# Designing a nanobody against the PX domain of autophagy-related protein 20

A protein surface that mixes hydrophobic side chains with acidic and basic ones poses a chemical problem. Covering nonpolar atoms is generally favorable, but stripping water from a charge is costly unless the binder supplies a partner for it. The site considered here, on the PX domain of autophagy-related protein 20 from Gibberella zeae, is such a surface, formed from helices, strands and loops.

Target sequence: YENPKLSILITDAGKSIESGGRYIVYTIKTGDLEVRRRYSEFASLRDALTRLHPTLIVPPIPEKHTMADYAANPTNAKQDQQIIDLRKRMLAVFLNRCRRMEEIRTDGVWWRFFDPNASWS

Starting nanobody (VHH), 119 residues: QVQLQESGGGLVQAGGSLRLSCAASGYISGTYARGWYRQAPGKEREFVAAIFPIDATKYADSVKGRFTISRDNAKNTVYLQMNSLKPEDTAVYYCAAGPGVGRNEIKYWGQGTQVTVSS

The predicted pose of the binder on its target:
Amino acid sequence: YENPKLSILITDAGKSIESGGRYIVYTIKTGDLEVRRRYSEFASLRDALTRLHPTLIVPPIPEKHTMADYAANPTNAKQDQQIIDLRKRMLAVFLNRCRRMEEIRTDGVWWRFFDPNASWS
Amino acid sequence: QVQLQESGGGLVQAGGSLRLSCAASGYISGTYARGWYRQAPGKEREFVAAIFPIDATKYADSVKGRFTISRDNAKNTVYLQMNSLKPEDTAVYYCAAGPGVGRNEIKYWGQGTQVTVSS
């Protein structure tokens, strides 16, 4: 059981204003750090952690879900929000499981993900 | 612009202790590791210890159990407590900060402080 102040929260998930709604952006808070990340950035993080730590079982992330998947039926807006909320929770679980691994939290790739001033790819 | 300044180096007998300090001027990202490298004459600069956000720590095998890294965020200062010193710990110790702990990942280096351990 870790210090609760070190927990990672995803406090918001919604269409990116900067992209005109082309993707979902997640707002992530841990301690004093706050950063906004999209799904492809979570996928890039997981790929990097897997490559750098081939002996670790890196937790899974939910499968990719494009904006076309959300806009297929406008009468299903409530179901779309439920999917967004579920994926938000799943991504938070991924981050919090990674945080518990010493090999990951002593890796600079991990901490760059939480740096709002760093480019992430 | 960030400047790192080491202090606390000196001459000490084997088995003794020293505490190095690294004060930073200017802003260092809260996501950066802070740490120490050392370089003995004729050798490459080698990793000694680092402290990450939430006080996760990493040590070179040669110093585990003898050296302790810590920090005081209010003073923007990182410390290296060196106990049970050996002659092979003799080196210039450099303070370092960057997004990771590889030499190519260090953005800021200090000027170095000499540590000499006599037998």

Every verdict on binding comes from a prediction, and the structures too are computed rather than measured. Numbering is sequential along each chain and follows no antibody scheme. Residues belong to the binder unless marked as the target's, and CDR1, CDR2 and CDR3 are the binder's three recognition loops. Each variant is made from the best design so far, the incumbent, and compared with it. The first incumbent is the starting nanobody, which cannot be placed reliably on the target.

1. F52S+P53L replaces an aromatic ring and a proline in CDR2, neither with defined contacts. As a result of the pair, predicted affinity decreases. The variant also lacks a reliable placement, so contacts cannot explain the loss.

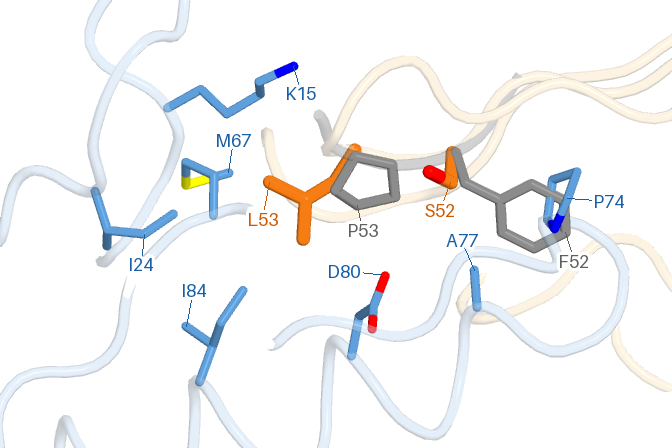
F52S+P53L is shown near target I24, M67 and P74, with the old binder laid onto the new pose, old side chains gray, new ones orange and target residues blue. The close-ups each come from a single predicted structure, whose polar contacts are dashed; the text counts only contacts that most of the models share.

2. P53I changes only the proline, to a branched hydrocarbon side chain. Modelled in complex with the target, this variant is seemingly a weaker binder. Its position remains uncertain, but proline restricts the backbone, and losing that restraint may alter the loop.

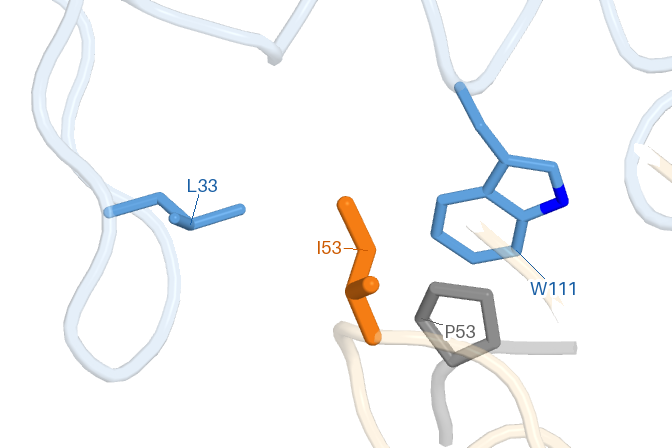
P53I is shown with target L33 and W111.

3. G102Y puts an aromatic ring on a CDR3 glycine that has no established partner. Computational assessment suggests essentially unchanged binding. No definite binding mode emerges, and the starting design remains the incumbent.

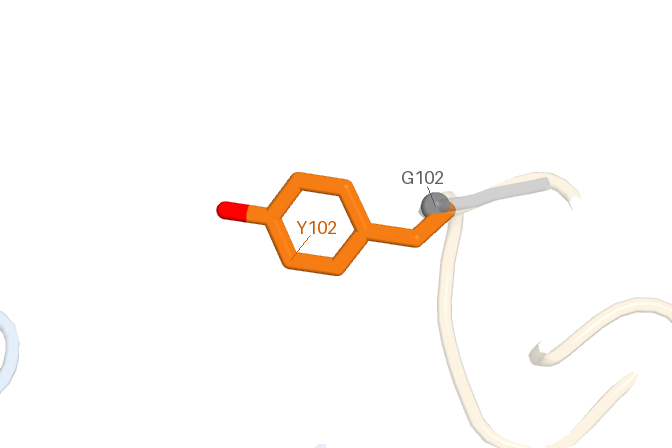
G102Y is shown with no target residue near enough to draw.

4. I54L+V101T moves a branch point in a CDR2 side chain and introduces a hydroxyl in CDR3, at positions with no assignable contacts. Once these changes are made, the binder is expected to grip far more tightly than the incumbent does. It now adopts a defined position, with L54 against target W111 and T101 making no lasting contact. Leucine's shape may suit the broad tryptophan ring, although neither change is tested alone. Both are carried forward.

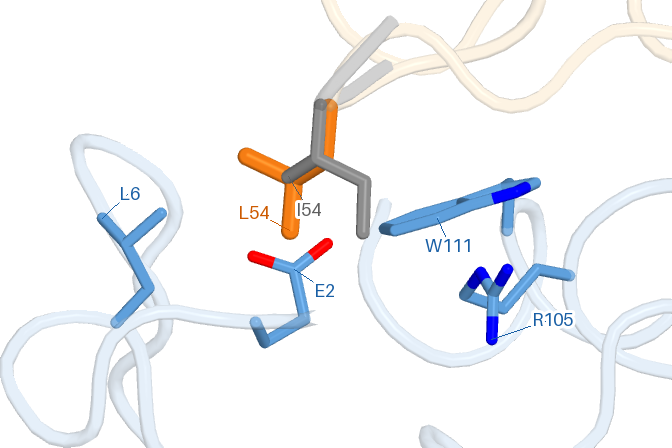
I54L is shown with target E2, L6, R105 and W111.

5. S29Y+T57S enlarges a CDR1 serine that grazes target D115 and trims a CDR2 threonine that brushes target E102 and T106. Owing to these changes, the modelled complex weakens greatly. Y29 lies against target N117, and S57 keeps the same faint contacts. Elsewhere, T31 loses its packing with target W111, as does F52 with target D107. The tyrosine may push the binder out of register, but the lost methyl at 57 could also matter.

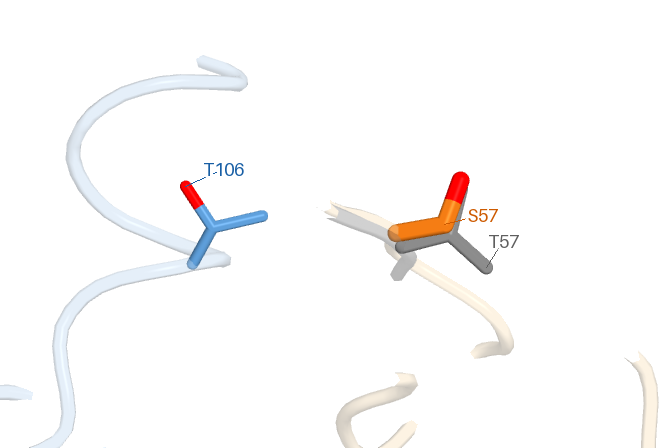
T57S is shown beside target T106.

6. G102R gives a long, positively charged side chain to a glycine with no stable target contact. As a result, predicted affinity increases. R102 rests against target L52 and forms a salt bridge with target D107. Arginine probably suits this spot because it offers both a hydrocarbon stem for packing and a charged tip for the aspartate. This variant becomes the incumbent.

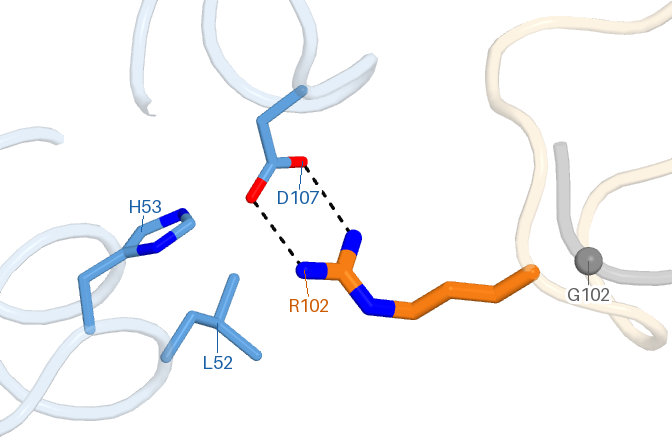
G102R is shown with target L52, H53 and D107.

7. F52R+P53W replaces a phenylalanine lying against target T106, D107 and W111, and a proline that also touches that tryptophan. The modelled variant appears to be a much weaker binder and no longer settles into a reliable position. A charge and a bulky ring together probably disrupt the close nonpolar fit around target W111.

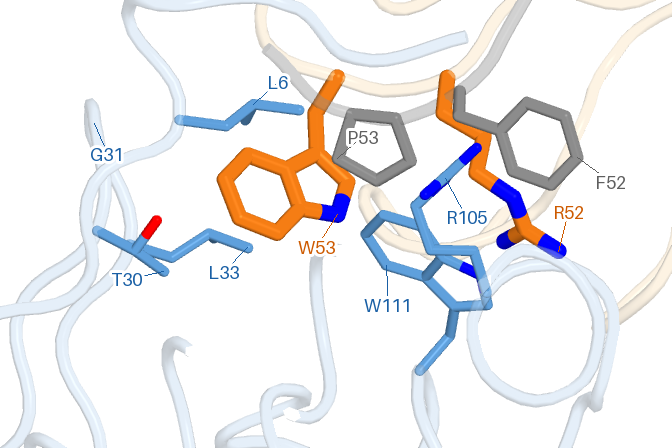
F52R+P53W is shown near target L6, L33, R105 and W111, with the old binder laid onto the new pose.

8. N104S shortens a polar CDR3 residue that makes no persistent contact. With this change, the predicted complex stays about as stable as before. S104 likewise finds no partner, while L54 trades target L6 for target K5. Position 104 seems to contribute little, and the incumbent is retained.

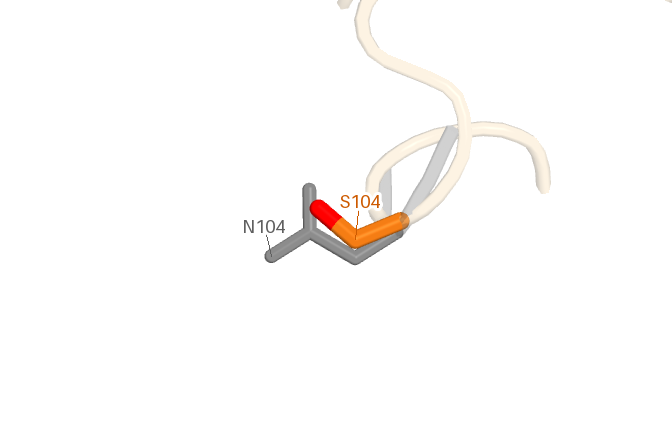
N104S is shown with no target residue within drawing distance.

9. R34I+A56V+N104S combines that serine with an isoleucine in CDR1 and a valine in CDR2. Of the old residues, only A56 touches the target steadily, at target R105. Evaluating the model suggests better binding. V56 keeps that contact and also reaches target L6 and W111, while I34 and S104 remain unengaged. L54 gains target T30, and F52 loses target D107. Fuller hydrophobic packing by valine is a plausible cause, though an indirect effect of the other changes cannot be excluded. All three enter the new incumbent.

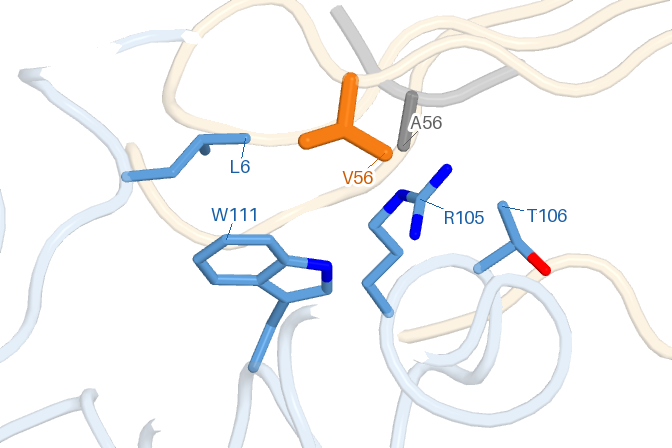
A56V is shown with target L6, R105, T106 and W111.

10. P53W substitutes the largest side chain for the compact proline resting on target W111. Once it is made, the binder is predicted to hold far more loosely than the incumbent. W53 touches target D32, L33 and W111, and T57 gains a hydrogen bond to the backbone of target Y1, but P99 loses its packing with target R112. Added contacts need not mean a better fit: the ring's bulk, or the loss of proline's rigidity, may unsettle the rest of the interface.

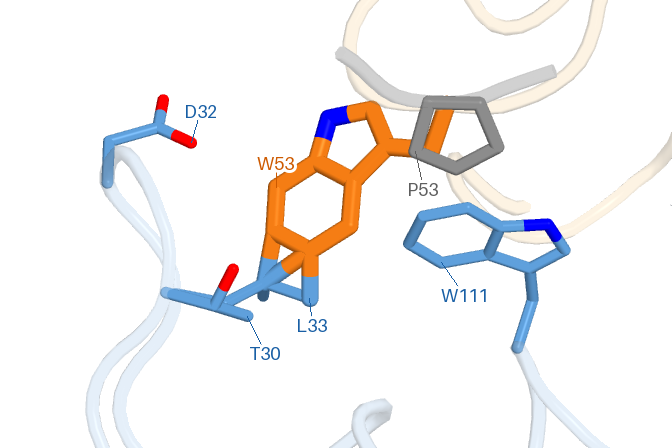
P53W is shown with target T30, D32, L33 and W111.

11. T31I+P53A changes the same proline and a CDR1 threonine that lies against target W111 and D115 and hydrogen-bonds to target R112 and D115. After both changes, predicted affinity roughly holds. A53 still touches target W111, but I31 has no steady partner. S29 loses its hydrogen bond to target D115, and P99 its packing with target R112. Y32 appears to compensate, settling against target W111 and R112 and hydrogen-bonding to target D115. Neither change is kept.

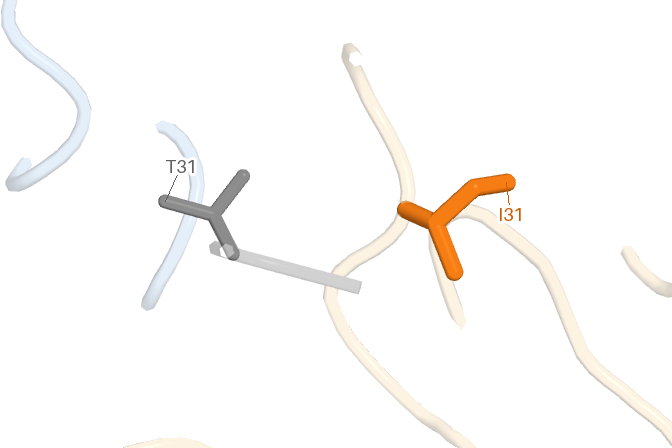
T31I is shown with the old binder laid onto the new pose and no target residue close enough to draw.

12. V56E+K58S+R102L alters the valine touching target L6, R105 and W111, a CDR2 lysine resting on target T106, and the arginine paired with target D107. In the model, this variant seems a far weaker binder, and its placement becomes uncertain. It puts a carboxylate in a largely nonpolar spot, shortens a contacting side chain and removes a salt bridge partner, any of which could contribute.

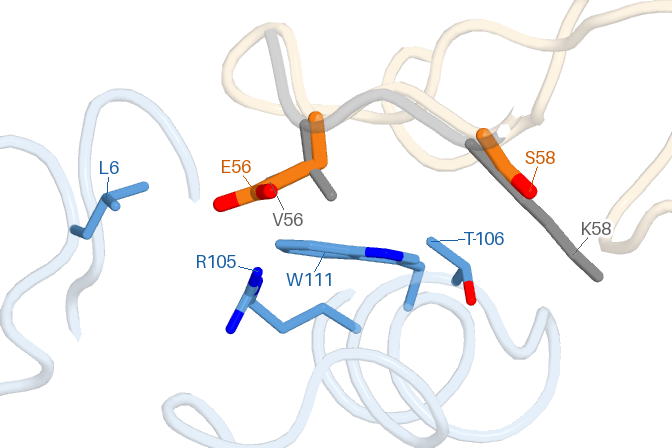
V56E+K58S is shown with target L6, R105, T106 and W111.

13. F52D+G100L replaces the ring covering target T106 and W111, along with a CDR3 glycine that skims target G108. Owing to the pair, the computed complex weakens sharply and has no dependable geometry. Aspartate is probably a poor substitute for a ring so near the acidic target D107, and leucine may not fit where glycine does.

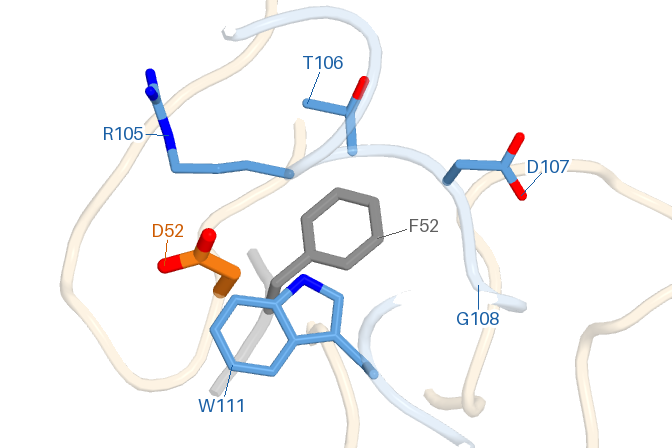
F52D is shown with target R105, T106, D107, G108 and W111.

14. G30S+R102G adds a side chain to an unengaged CDR1 glycine and removes the arginine bridging to target D107. The calculation suggests poorer binding. S30 only brushes target L33, and G102 has no lasting contact. E105 leaves the like-charged target D107 and pairs with target R112, apparently without making up the loss. The result agrees with the benefit of arginine in variant 6, although G30S may play a part.

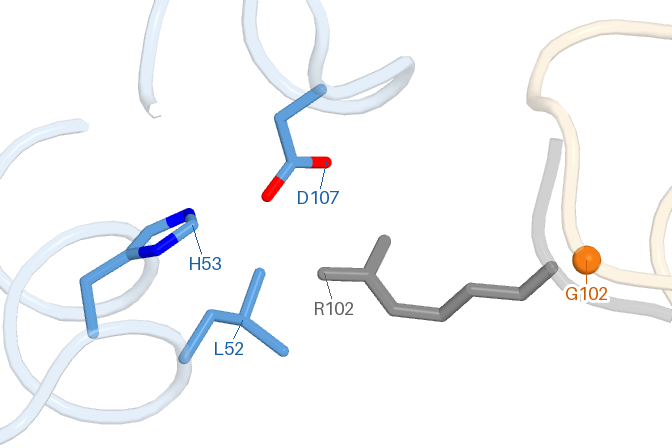
R102G is shown with target L52, H53 and D107.

15. L54V shortens the leucine that spans target L6, T30 and W111. Once this change is made, the binder is expected to grip more loosely than the incumbent. V54 retains target L6 and W111 but misses target T30, while P53 picks up target L33. Reach and shape both seem to matter, since valine, like the original isoleucine, branches closer to the backbone than leucine does.

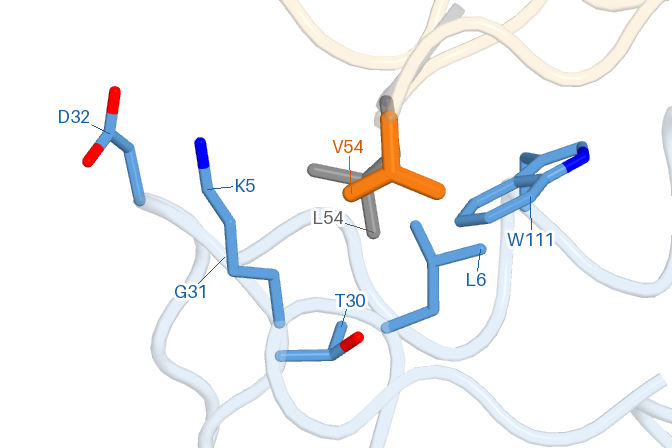
L54V is shown among target residues including L6, T30 and W111.

16. I34R+R102P restores arginine at a position with no steady contact and puts proline in place of the arginine paired with target D107. As a result, predicted affinity decreases steeply. Neither new residue engages the target. P53 gains target L33, D55 pairs with target K5, and E105 is no longer close to target D107. These apparent gains are probably outweighed by the lost salt bridge, perhaps together with a constrained CDR3 or the reversal at 34.

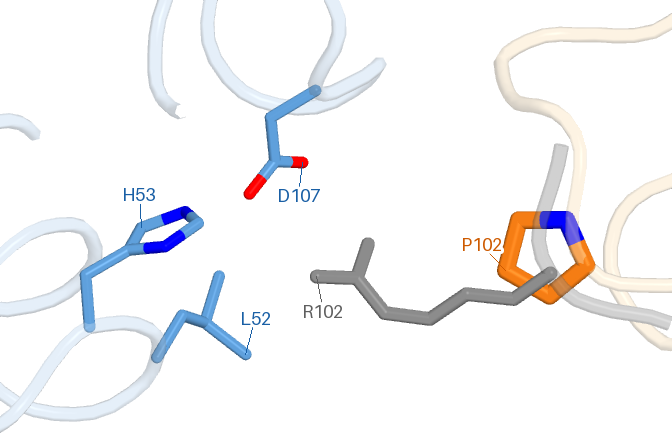
R102P is shown with target L52, H53 and D107.

The best design overall is variant 9, which carries R34I+I54L+A56V+V101T+G102R+N104S relative to the start. It is predicted to bind far better than the starting nanobody, and its interface is modelled with confidence.

Final sequence: QVQLQESGGGLVQAGGSLRLSCAASGYISGTYAIGWYRQAPGKEREFVAAIFPLDVTKYADSVKGRFTISRDNAKNTVYLQMNSLKPEDTAVYYCAAGPGTRRSEIKYWGQGTQVTVSS

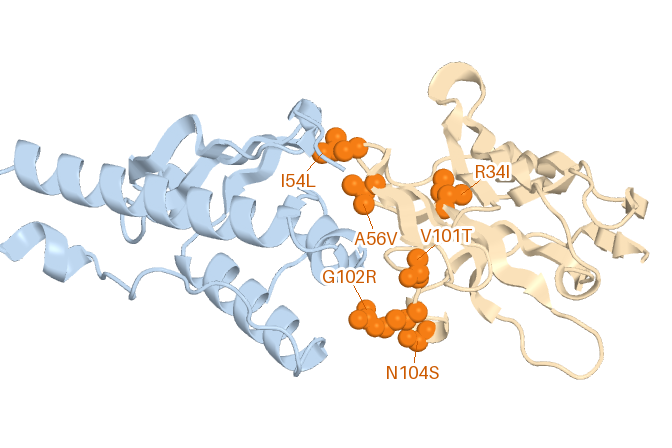
The whole final complex is shown with the target pale blue, the binder pale orange and the side chains that differ from the start as orange spheres.

The predictions favor a closely fitted hydrophobic CDR2 around target W111: an aromatic ring at 52, a compact residue such as proline at 53, leucine at 54 to reach target L6 and T30, and valine at 56. Beside this cluster, K58 rests on target T106.

Around that core, they favor polar partners for the target's charges. Arginine at 102 pairs with target D107, while S29, T31 and the backbone of P99 between them supply hydrogen bonds to target D115 and R112, a network for which Y32 may partly substitute. The models argue against bulk at 53, a shorter side chain at 54 and removal of the arginine at 102. They also disfavor charges at 52 or 56 and large residues at 29 or 100, though that evidence comes only from combined changes.